Changing a nanobody against an ArsR/SmtB family metalloregulator transcription factor

Target sequence: MENVKILKALAHPTRLHILSLLKSPAQSFTACNNLDKDAVGICVQEMTIVLNISQSTTSQHLSILHDAGLLTSTKIGKYTYFKRNETIIQQFADFVSKEI

Starting nanobody (both chains numbered sequentially): QVQLQESGGGLVQAGGSLRLSCAASGRPISDFVMGWFRKAPGKEREFVAAIESSGDTTYYADSVKGRFAFSRDNAKNTVYLQMNSLKPEDTAVYYCVAFDYSGATDDNYRVKMYWGQGTQVTVSS

All structures and binding outcomes here are predictions drawn from modeled interfaces, not measurements.

The first design changed Y109I in the binder's CDR3, and predicted binding was weaker. Isoleucine still lay against target C43, Q45 and E46, but lost the tyrosine's contact with Y79. Binder R45 and F99 also lost some packing. The site probably suits the reach of a broad ring.

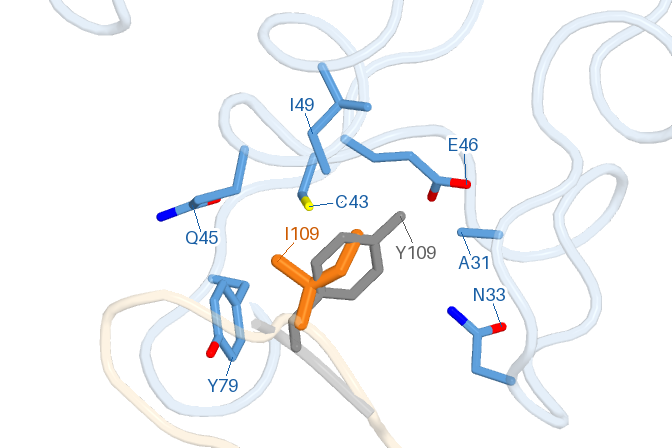
Y109I near target C43, Q45, E46 and Y79, with the old side chain gray, the new one orange and target residues blue. The close-ups each come from a single predicted structure, whose polar contacts are dashed; the description keeps to bonds found in a majority of the models.

K112L with M113H, both in CDR3, came out far behind in the prediction. Binder K112 had touched target N34, while M113 packed against L35, D36 and V40. The new complex could not be modeled reliably. A polar histidine may suit that largely greasy patch poorly, but either change could have been responsible.

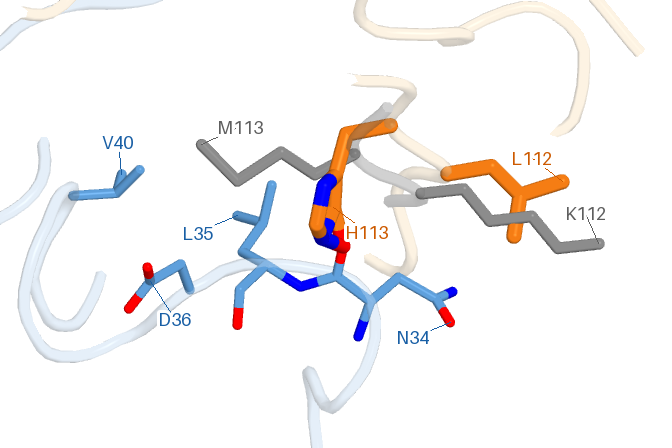
K112L and M113H beside target N34, L35, D36 and V40.

F99W in CDR3 was predicted to impair binding severely. Phenylalanine had rested on the target's hydrophobic L35, V40 and I76. With tryptophan no dependable arrangement emerged, perhaps because the space was too tight for a larger side chain.

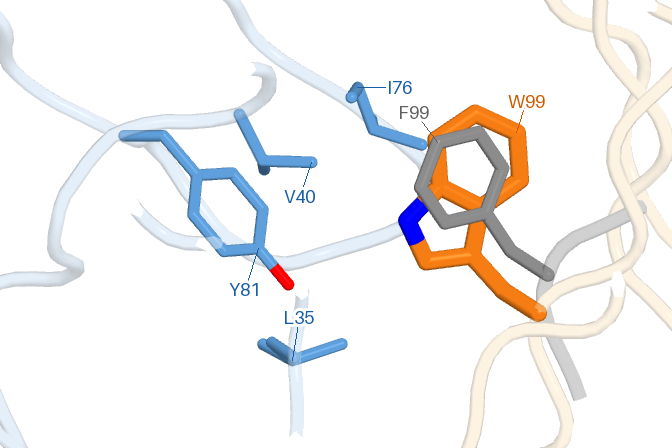
F99W among target L35, V40, I76 and Y81.

The CDR3 pair F99Y and T105L was strongly disfavored by the calculation, and the nanobody's placement became uncertain. Binder T105 had only grazed target Y79. Burying a hydroxyl in the hydrophobic patch around binder position 99 could be costly, though the pairing left that unresolved.

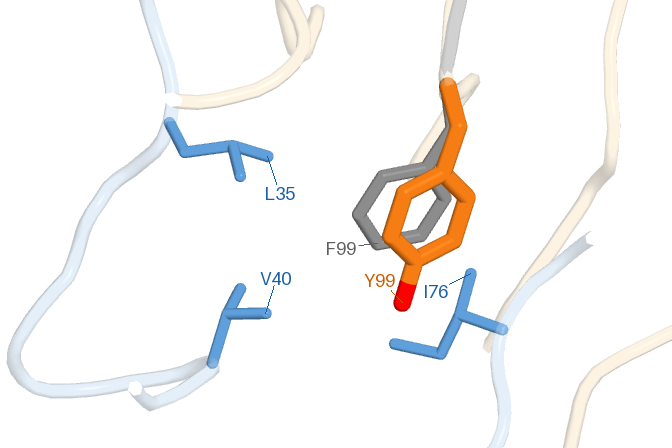
F99Y, laid onto the earlier design's pose, near target L35, V40 and I76.

With Y101W, also in CDR3, predicted binding was much weaker. The tyrosine had packed against target I76 and Y79 and hydrogen-bonded to Y81 and the I76 backbone. Tryptophan gave no trustworthy model, possibly because it is bulkier and has no oxygen to offer those polar groups.

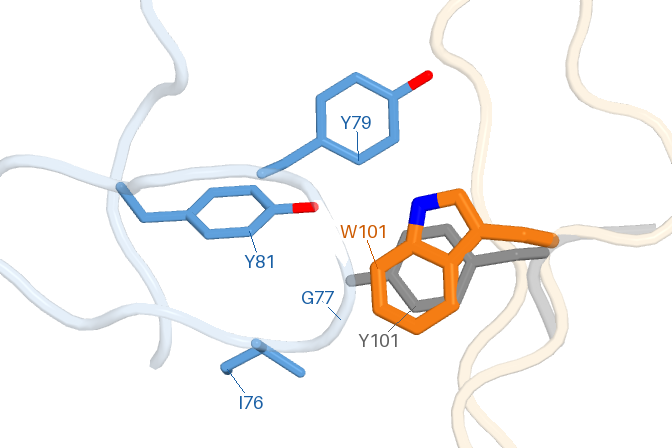
Y101W next to target I76, G77, Y79 and Y81.

Y101L was predicted to be very harmful too, again without a reliable complex. Leucine is smaller than tyrosine, so bulk alone seemed an unlikely explanation. Its side chain cannot hydrogen-bond, which suggested that this spot needed a suitably placed polar group.

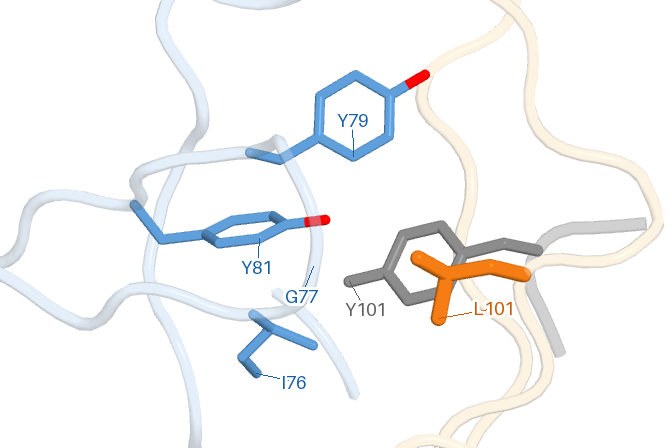
Y101L next to target I76, G77, Y79 and Y81.

Y59R in CDR2 was predicted to improve binding, and this design replaced the start as the reference. Like tyrosine, arginine packed against K75 on a target strand, although it brought two positive charges close together. Binder Y109 gained contact with target I49, while binder V33 lost target G77. These contacts did not clearly explain the gain.

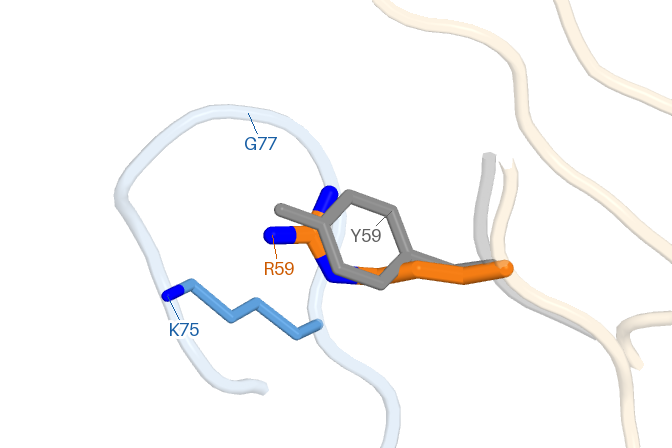
Y59R beside target K75 and G77.

E52N in CDR2 with R110I in CDR3 fell far behind in the prediction. Binder E52 had brushed target G77, and R110 had packed against C32. The changes removed two charges and left no credible placement, but such modest contacts did not reveal which mattered.

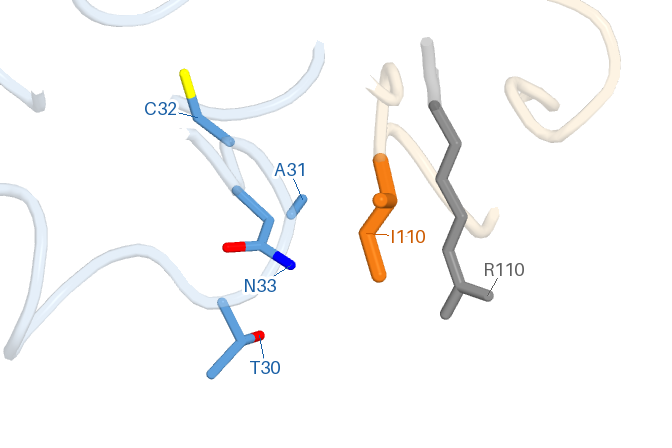
R110I near target T30, A31, C32 and N33.

R59K was disfavored by the calculation. Lysine kept the packing on target K75 without the close approach of like charges, so the contacts offered no explanation. Positive charge alone was apparently not what arginine had contributed.

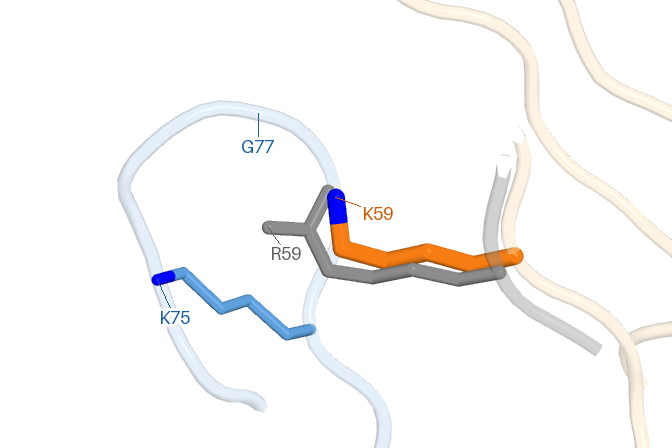
R59K beside target K75 and G77.

Predicted binding was weaker with M113V. Methionine had reached target L35, D36 and V40 and made a backbone-to-backbone hydrogen bond with N34. Valine retained only L35. Its short, branched side chain probably could not span the patch, and may have shifted the backbone as well.

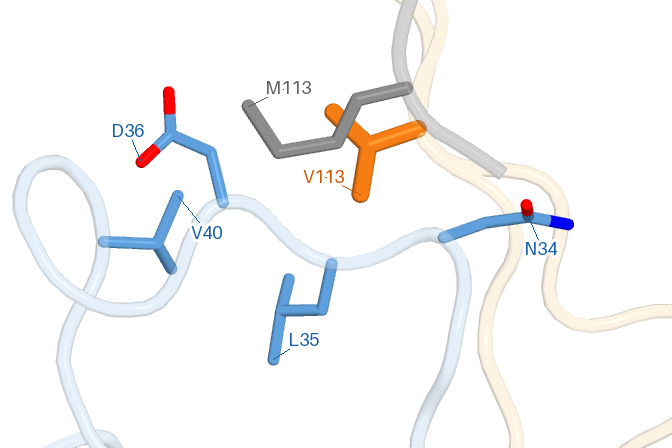
M113V beside target N34, L35, D36 and V40.

Y101E came out ahead in the prediction and joined Y59R in the reference. Glutamate gave up the hydrogen bonds to target I76 and Y81, packed along G77, K78 and Y79, and bonded to the K78 backbone. Binder A104 and V111 gained packing on target Y79, and binder V33 regained G77. Meanwhile binder R45 lost its backbone hydrogen bond with target K83, and binder Y109 lost I49. Carboxylates are good partners for backbone amides, so a polar fit to this turn plausibly supplied what leucine and tryptophan could not.

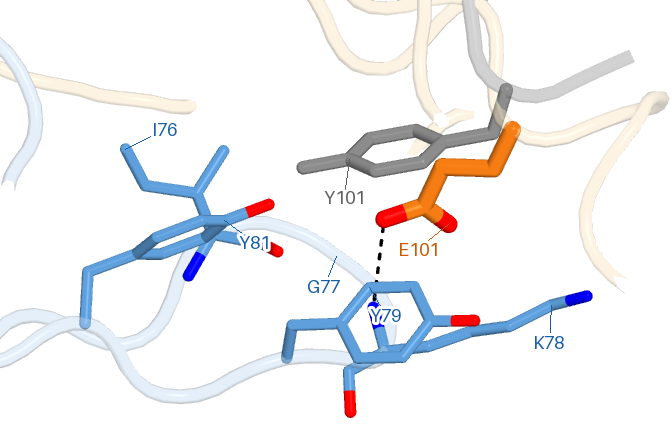
Y101E among target I76, G77, K78, Y79 and Y81.

V33F in CDR1 was predicted to impair binding badly. Valine and phenylalanine both touched target G77, so the larger residue found no new partner. Glycine presents little but backbone, and a ring may have crowded the turn.

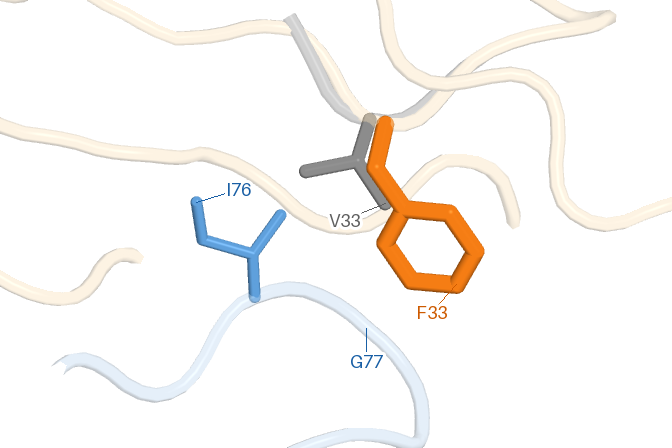
V33F facing target I76 and G77.

R59Q was predicted to be harmless, and the reference kept arginine. Glutamine removed the like-charge pairing but made only slight contact with target K75. Evidently neither a positive charge nor close packing was essential here.

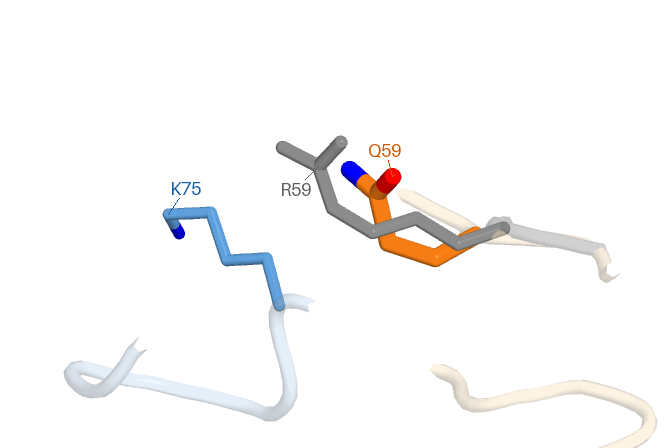
R59Q beside target K75.

E52L came out behind in the prediction. Leucine, like glutamate, hardly met target G77. Binder R45 recovered its hydrogen bond with target K83, but binder F37 and F99 lost target A39 and L35 respectively. The cost may have come from a small shift of the whole interface.

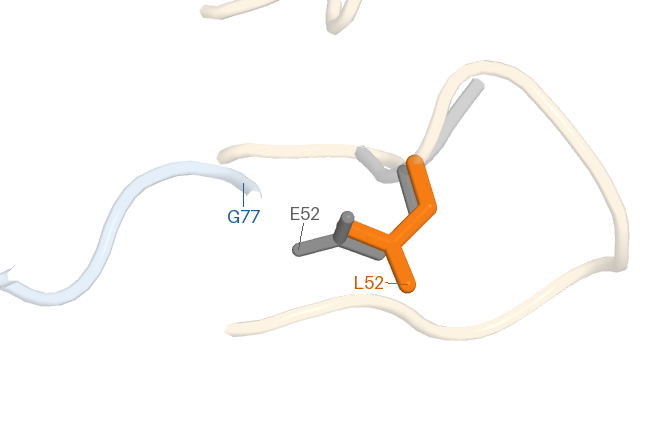
E52L near target G77.

Y109W left predicted binding about the same and was not carried forward. Tryptophan kept target C43, Q45, E46 and Y79 and added N33 and L35, but lacked the hydrogen bond that tyrosine now made to Y81. Extra packing may have offset that loss. Unlike isoleucine, both aromatics reached Y79.

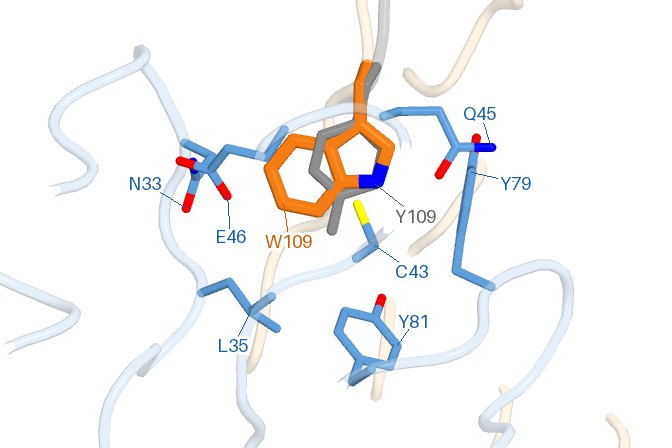
Y109W among target N33, L35, C43, Q45, E46, Y79 and Y81.

R110N made little difference in the prediction, so the reference stood. Arginine had skimmed target C32 and N33, and asparagine skimmed only N33. This edge position did not seem to need its charge.

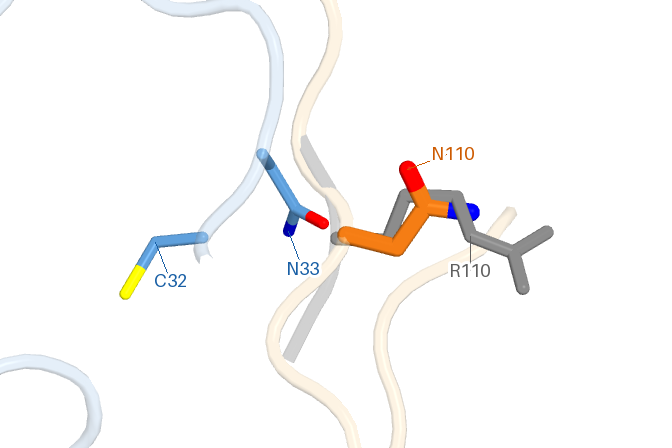
R110N near target C32 and N33.

The CDR2 pair E52F and R59M was strongly disfavored by the calculation. Phenylalanine pressed on target G77, which glutamate had only brushed, while methionine largely lost arginine's contact with K75. Crowding at the turn was one possibility, but the two effects could not be separated.

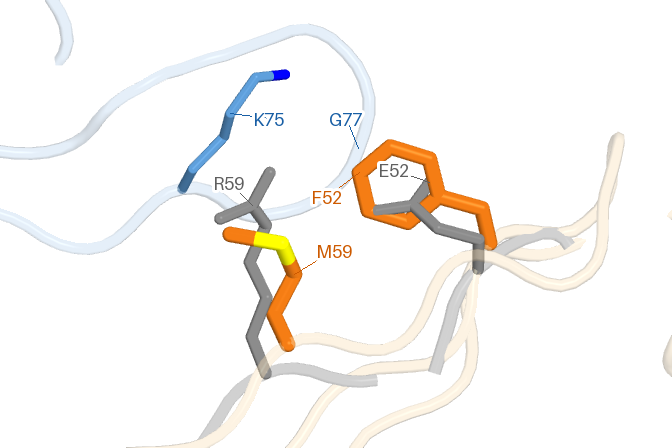
E52F and R59M facing target K75 and G77.

With V33Y, predicted binding was far weaker. Tyrosine still touched target G77, while binder F37 lost target A39 and binder F99 lost L35. Together with V33F, this suggested that a large ring here pushed the partners out of their preferred fit.

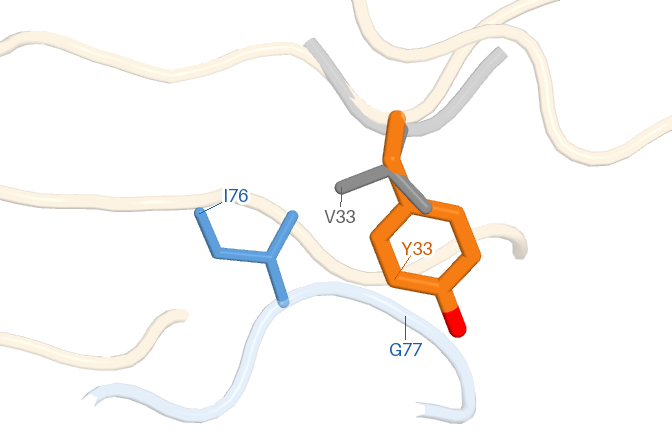
V33Y facing target I76 and G77.

N108F with R110Y in CDR3 was predicted to be helpful, and the design became the reference. Binder N108 had made no consistent contact, and phenylalanine just reached target Q45. At binder position 110, light contact with target C32 and N33 gave way to light contact with C32 and Y79. Binder F99 lost target V40. These small differences did not explain the gain, and neither change could be credited alone.

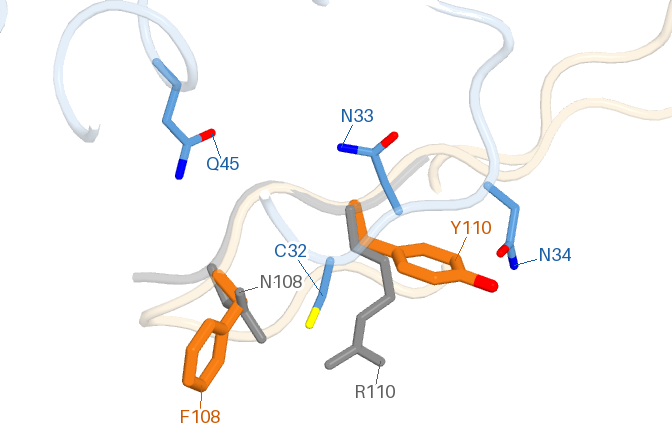
N108F and R110Y near target C32, N33, N34 and Q45.

The best design overall therefore carried Y59R, Y101E, N108F and R110Y. It came out far ahead of the start in the prediction, with a confidently modeled interface.

Final nanobody: QVQLQESGGGLVQAGGSLRLSCAASGRPISDFVMGWFRKAPGKEREFVAAIESSGDTTRYADSVKGRFAFSRDNAKNTVYLQMNSLKPEDTAVYYCVAFDESGATDDFYYVKMYWGQGTQVTVSS

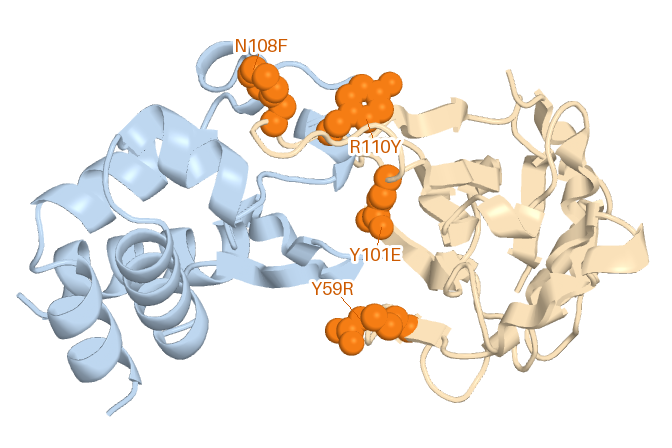
The final complex, with the target pale blue, the binder pale orange and side chains that differ from the start as orange spheres.

For this target, the predictions favored hydrophobic cover over its L35, A39, V40 and I76, supplied by binder F37, F47, F99, M113 and W115. Position 99 did best with phenylalanine and 113 with a long, flexible methionine. Binder R45 kept a salt bridge to target D36, and binder V111 and M113 paired backbones with target N34. Of these, R45, V111 and the framework aromatics were never varied, so their importance rested on the models alone.

The calculation also favored glutamate at binder 101 against the target's G77 to Y79 turn, and tyrosine or tryptophan at 109 reaching from target Q45 and E46 to Y79. Arginine or glutamine suited binder 59, and aromatics at 108 and 110 were favored as a pair. It disfavored rings at binder 33, tryptophan at 99, leucine or tryptophan at 101, short branched residues at 109 and 113, and lysine at 59. Glutamate looked worth keeping at binder 52, since every design that replaced it came out behind in the prediction.